# Side-chain preferences of a nanobody against a UPF0102 protein

A surface that mixes leucines with lysines poses a chemical problem: a binder must cover the nonpolar side chains while leaving the neighboring charges paired or solvated. Such a site, largely helical, was addressed here on the UPF0102 protein ENJ60_02580 from Gammaproteobacteria. All structures and binding outcomes were computed, not measured.

Target sequence: MIKIKKKQTEKNNLFSLFKQKNNSRSLLGDNAENLAEDFLVRKKFKLIQANFRTKMGEIDRIMLDSRTLVFVEVRYRKNSQVSPIESVDIFKQRKLIKTAKLFLLKYPQYEHYPCRFDVVGLKDLNFSSIIWVKDAFQLEE

Starting nanobody: DVQLVESGGGLVQPGGSLRLSCAASESRFRYSVYAWYRQGPGEQRELVAVIFDDGSIDYADSVKGRFTISRDNAKNMVYLLMSNLRPEDTAVYYCNRIGYTPWGQGTQVTVSS

Here is the predicted structure of the unmutated complex.
Amino acid sequence: MIKIKKKQTEKNNLFSLFKQKNNSRSLLGDNAENLAEDFLVRKKFKLIQANFRTKMGEIDRIMLDSRTLVFVEVRYRKNSQVSPIESVDIFKQRKLIKTAKLFLLKYPQYEHYPCRFDVVGLKDLNFSSIIWVKDAFQLEE
Amino acid sequence: DVQLVESGGGLVQPGGSLRLSCAASESRFRYSVYAWYRQGPGEQRELVAVIFDDGSIDYADSVKGRFTISRDNAKNMVYLLMSNLRPEDTAVYYCNRIGYTPWGQGTQVTVSS
């Protein structure tokens, strides 16, 4: 929406549009993460925490599948021919593992839960494009 | 079969320094992730510092720049060097490792004039 209300509104809307345009890929990434979360909630997962961020890395979603703690990496790659698991290389896996260990140290109530890492890949922002790789890699290597 | 023994606490004046030690009895020490926690009067236990098996480190914001965690894999020791101590650092300090449930006795640190 680019419109003054008058100049002040148009100025604010131009600033908002500029931010939206500059952040279009991050907004698509946020939408992909929300879609992946909604997909898993429909599978009866419970959300524990979104976007757990440390200087070691970030985990997109931390969820419960019954009594299993699931660390979820969401990969949105429009028109990608690379599978979601192939796009999470060993260096990214190591960052995710360290971040998960920090989560368990910060929240000791989950320390003894069975844990796994899942990768949810999307080619489009819809459920039918989801490729869900359960147990893609382990906390202990 | 893991035993963690904290030591090195004491009474110190504001601005002072103290080094805490954590002796670990385990064969997998060099592969394990260790952390220091603290619990102040009437407070919940909080994570203070983490040292990973590859030597990478993370700190709580409240102690960043003042505390240094380190490890000695030859001696199975984890250390917390605390500098520029403040009264709010007064707590019982605990060492623990990922995957280990029992807490030790801890070591008391009191920062007071």

Numbering is sequential along each chain and follows no antibody scheme. Edits always refer to the binder, and each mutant was compared with its parent, the best design up to that point.

At the start, binder A35, Y37, L47, V50 and I98 surrounded target L105. CDR2 reached target M56, K98, K101 and L102, while the CDR3 backbone hydrogen-bonded to target E111.

## The CDR2 face

The combination V50T, F52W, I57L and G99Y was predicted to be affinity-reducing. In CDR2, V50 had rested on target L102 and L105, F52 had lain against M56, K98 and K101, and I57 had grazed K55 and M56. In CDR3, G99 had made a backbone hydrogen bond to target E111. The mutant could not be placed reliably, and no single edit could be blamed.

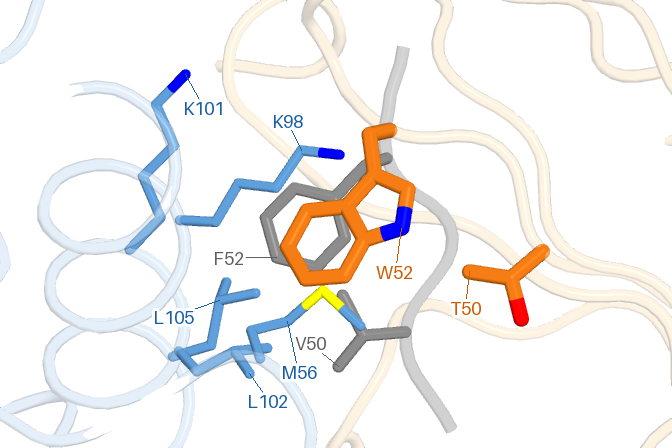
F52W and V50T near target M56, K98, K101, L102 and L105, with old side chains gray, new ones orange and target residues blue. Throughout, dashed lines are the polar contacts of just the one model drawn; the discussion ignores those that don't recur across predictions.

F52Y with Y100R was expected to lower affinity for the target. The first edit added a hydroxyl to the ring that covered target M56, K98 and K101. The second put a positive charge on a CDR3 residue whose backbone had bonded to target E111. With no dependable model of the complex, their effects remained unresolved.

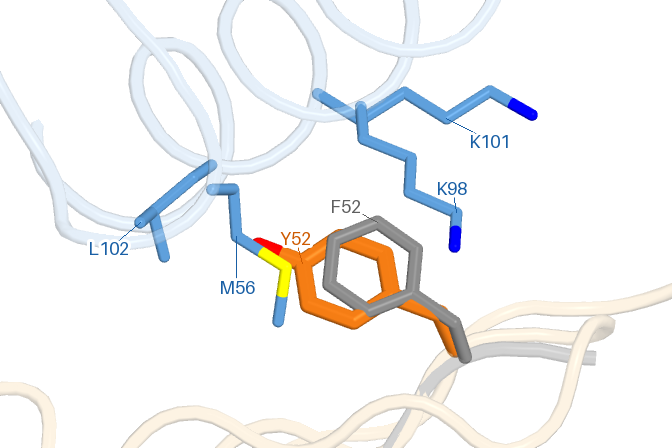
F52Y laid onto the parent's pose, with target M56, K98, K101 and L102.

## CDR1 and CDR3 around target L105

The V33Y mutant was predicted to associate less readily than the parent. V33 in CDR1 had only brushed target K101 and L105, and the tyrosine left the binding mode uncertain. The position may have lacked room for a ring.

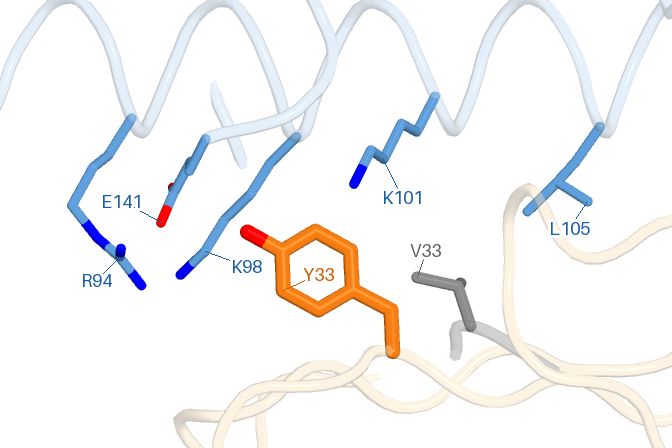
V33Y with target R94, K98, K101, L105 and E141.

R97L appeared detrimental to modelled binding. This CDR3 arginine had made only marginal contact with target L105 and E111, yet the leucine mutant had no well-defined placement. The contacts did not explain the loss.

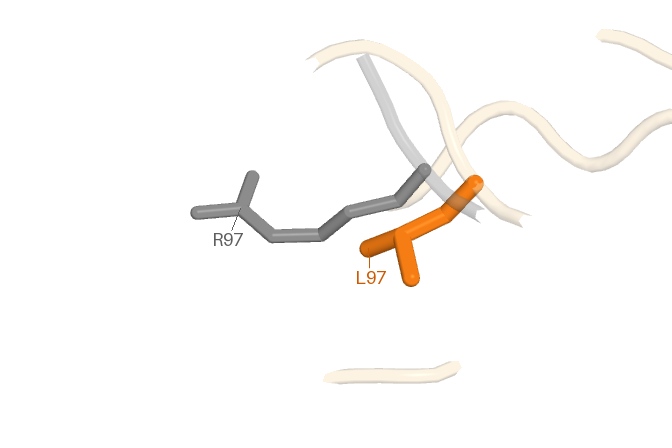
R97L, with no target residue close enough to be drawn.

I98L was predicted to be strongly affinity-enhancing. The CDR3 leucine kept the isoleucine's packing against target K101 and L105 and also reached E111, although binder Y100 lost its backbone bond to E111. The two side chains are isomers, so moving the branch farther from the backbone probably improved the fit. This mutant became the parent.

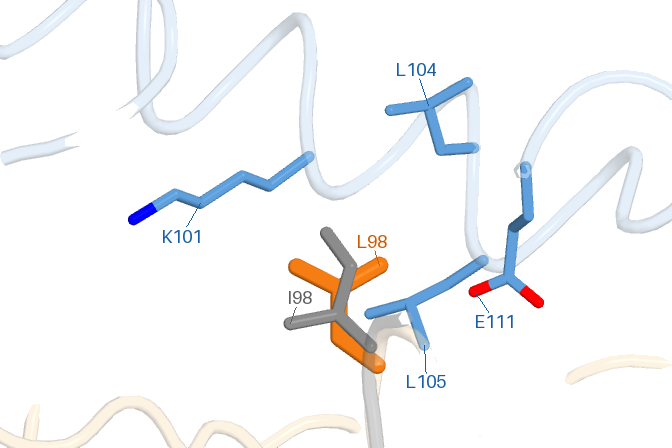
I98L with target K101, L104, L105 and E111.

V33W was expected to lower affinity sharply. The valine had just skimmed target L105, and the tryptophan mutant could not be positioned with confidence. Together with V33Y, this suggested that light contact at position 33 did not mean space for an aromatic group.

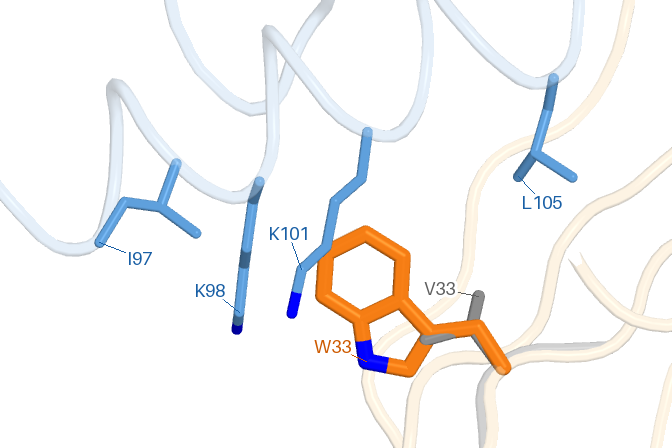
V33W laid onto the parent's pose, with target I97, K98, K101 and L105.

## Binder position 56 and its surroundings

The mutant carrying S56L and Y100R was predicted to associate about as readily as the parent. In CDR2, L56 traded the serine's hydrogen bond to target K98 for packing on the same lysine. R100, like the tyrosine, only grazed target E111. Binder I57 gained a backbone hydrogen bond to target K55, and D58 gained packing there. Gains and losses may have cancelled, and the parent was kept.

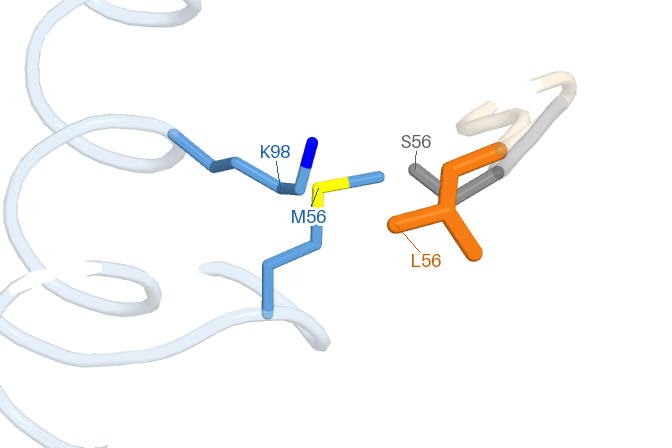
S56L with target M56 and K98.

S56D with Y100A appeared beneficial to predicted binding. D56 replaced the hydrogen bond to target K98 with a salt bridge and also lay against target M56, so that K98 now paired with both binder D54 and D56. A100 restored the backbone bond to target E111, which requires no large side chain. Either change could have contributed, and both were carried forward.

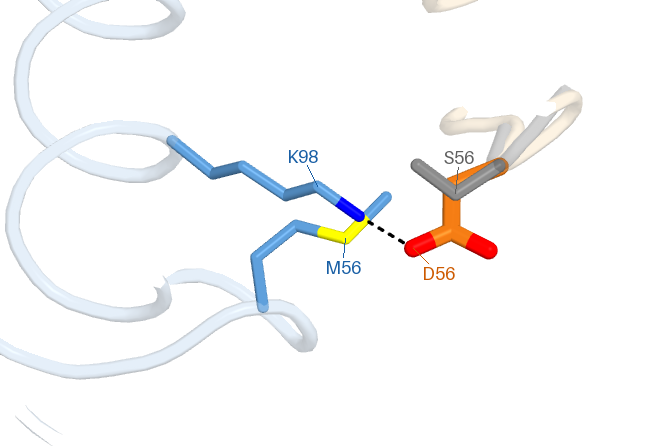
S56D with target M56 and K98.

The set V50T, F52W, D56I and I57V was predicted to be strongly affinity-reducing. D56I removed a charge partner of target K98, V50T brought a hydroxyl toward target L102 and L105, and F52W enlarged the ring against target M56, K98, K101 and L102. I57V shortened a marginal contact with target K55 and M56. The complex was too uncertain to separate these effects.

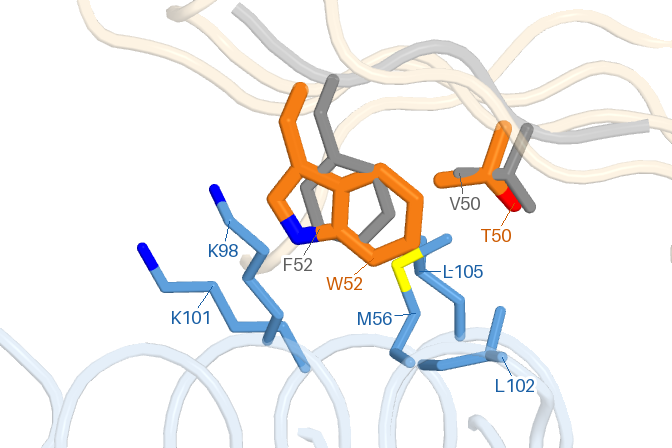
F52W and V50T with target M56, K98, K101, L102 and L105.

## Both ends of the interface

V50M, D56K, G99N and T101Q together were expected to lower affinity greatly. D56K placed a positive charge where an acid had paired with target K98, a plausible source of repulsion. However, V50M also lengthened a side chain against target L102 and L105, and G99N altered a residue bonded to target E111. Binder T101 had only skimmed target H112. No reliable binding mode emerged.

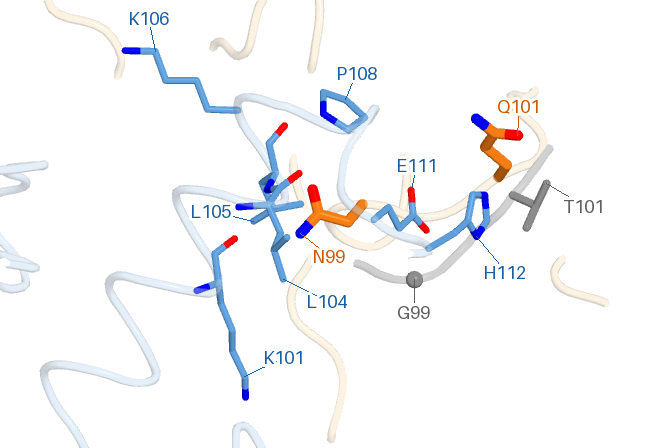
G99N and T101Q laid onto the parent's pose, with target K101, L104, L105, K106, P108, E111 and H112.

The mutant with A35M, F52W, L98F and A100N was predicted to associate far less readily than the parent. M35 in CDR1 turned a light touch on target L105 into packing, and F98 still covered target K101 and L105. W52 kept target K98 and K101 but lost M56 and L102, while binder V50 also left L102. Both backbone bonds to target E111, from positions 99 and 100, disappeared. The added bulk may have kept the surfaces from closing.

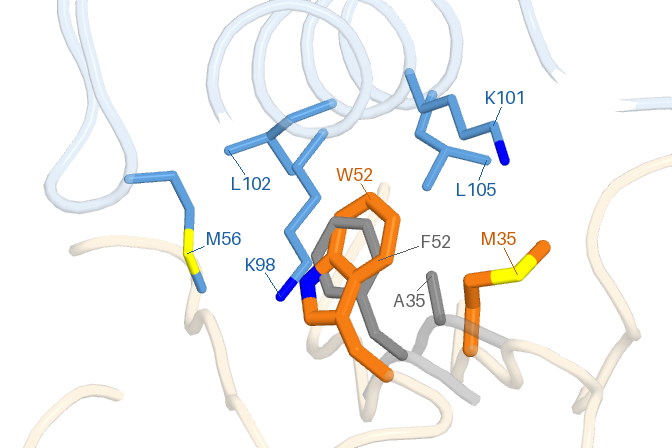
F52W and A35M with target M56, K98, K101, L102 and L105.

## CDR2 along the target lysines

D53R appeared highly detrimental to computed binding. D53 had made no persistent target contact, so no lost bond accounted for the mutant's uncertain placement. Reversing its charge near target K101 may have introduced repulsion.

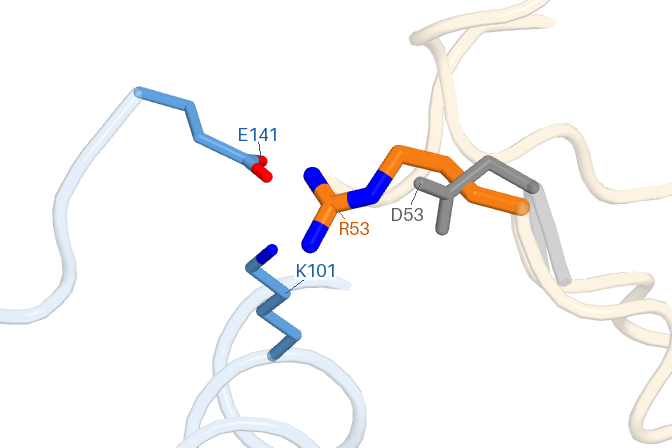
D53R laid onto the parent's pose, with target K101 and E141.

D54Y was predicted to be strongly affinity-reducing. The aspartate had formed a salt bridge with target K98, and the tyrosine mutant gave no trustworthy complex. A neutral ring probably could not substitute for that charge pair.

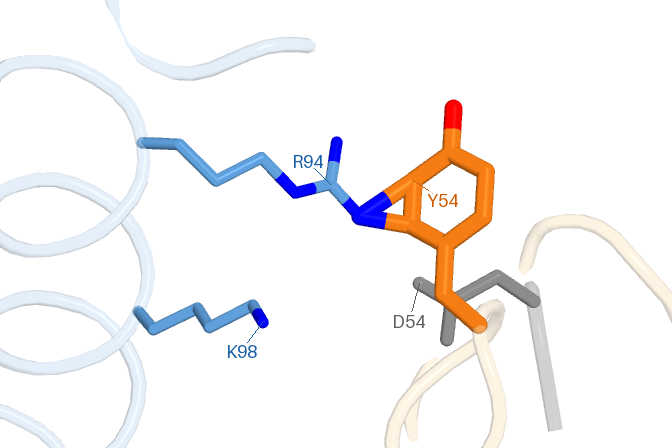
D54Y with target R94 and K98.

S32Y, D53E, I57T and D58Y together were expected to raise affinity. Y58 lay on target L102 as the aspartate had, but offered a ring, chemically a better match for leucine. E53 kept the negative charge and just reached target K101. T57 still grazed target K55 and M56, and position 32 in CDR1 remained without lasting contact. Binder L98 also gained packing on target L104. No edit was isolated, and all four entered the parent.

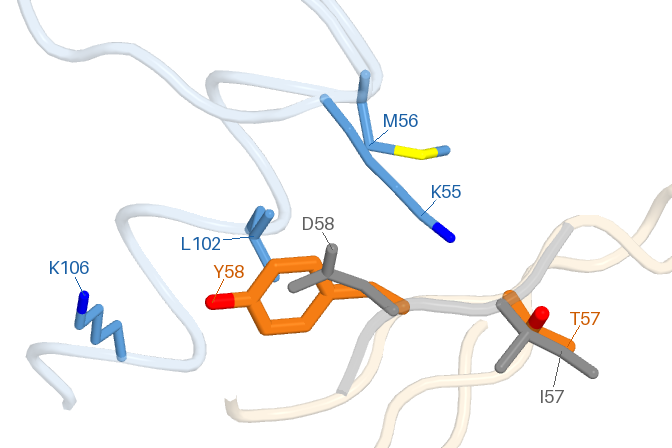
D58Y and I57T with target K55, M56, L102 and K106.

The mutant with Y31R, V50R, D54E and Y58G was predicted to associate much less readily than the parent. E54 preserved the salt bridge to target K98, and R31 in CDR1 only brushed target E141, as the tyrosine had. G58 gave up target L102, while R50 reached both L102 and L105, bringing a charge to these leucines. Binder Y37, L47 and D56 lost their packing on target L105, K106 and M56, respectively, suggesting a wider disturbance of the fit.

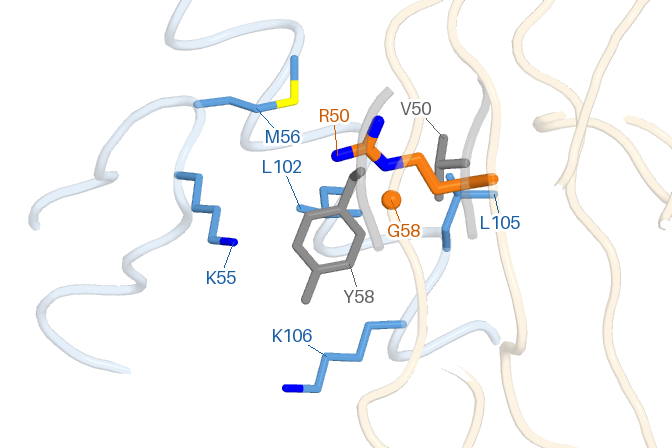
V50R and Y58G with target K55, M56, L102, L105 and K106.

D54W appeared detrimental to predicted binding. The salt bridge to target K98 was lost, and the tryptophan made no sustained contact in its place. As with D54Y, removal of the acid was the likely cause.

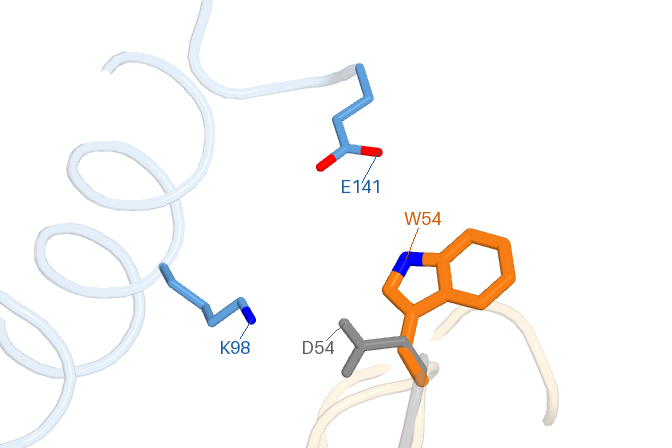
D54W with target K98 and E141.

## What the target wants from a binder

The best design carried S32Y, D53E, S56D, I57T, D58Y, I98L and Y100A. It was predicted to bind far better than the starting nanobody, with a confidently modelled interface.

Best design: DVQLVESGGGLVQPGGSLRLSCAASESRFRYYVYAWYRQGPGEQRELVAVIFEDGDTYYADSVKGRFTISRDNAKNMVYLLMSNLRPEDTAVYYCNRLGATPWGQGTQVTVSS

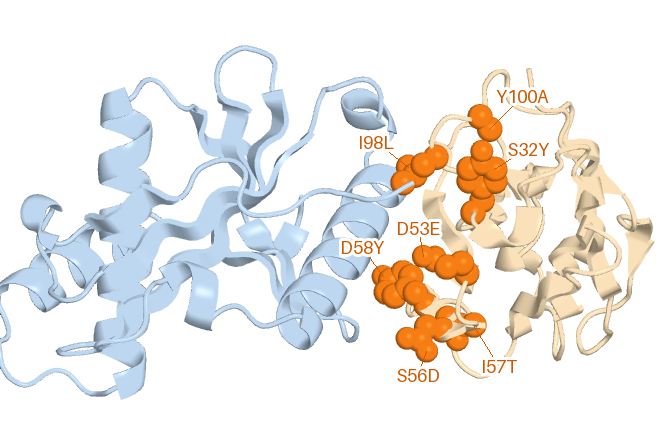
The whole final complex, with the target pale blue, the binder pale orange and side chains that differ from the start as orange spheres.

The predictions favored a closely fitted nonpolar cover for the target leucines. Binder L98, the only edit to improve the prediction on its own, lay across target K101, L104 and L105. Y37, L47 and V50 also enclosed L105, with Y37 hydrogen-bonding to its backbone, and Y58 covered L102.

Beside this patch, the predictions favored acids at binder positions 54 and 56 to pair with target K98, and an acid at 53. The evidence was firmest at 54, since leucine at 56 was tolerated in one mutant. Binder F52 lay against target M56 and K98, and G99 supplied a backbone bond to target E111.

The predictions disfavored large aromatics at binder positions 33 and 54, arginine at 53 and leucine at 97. Every mutant that replaced V50, F52 or G99 also fared worse, although those edits always came with others.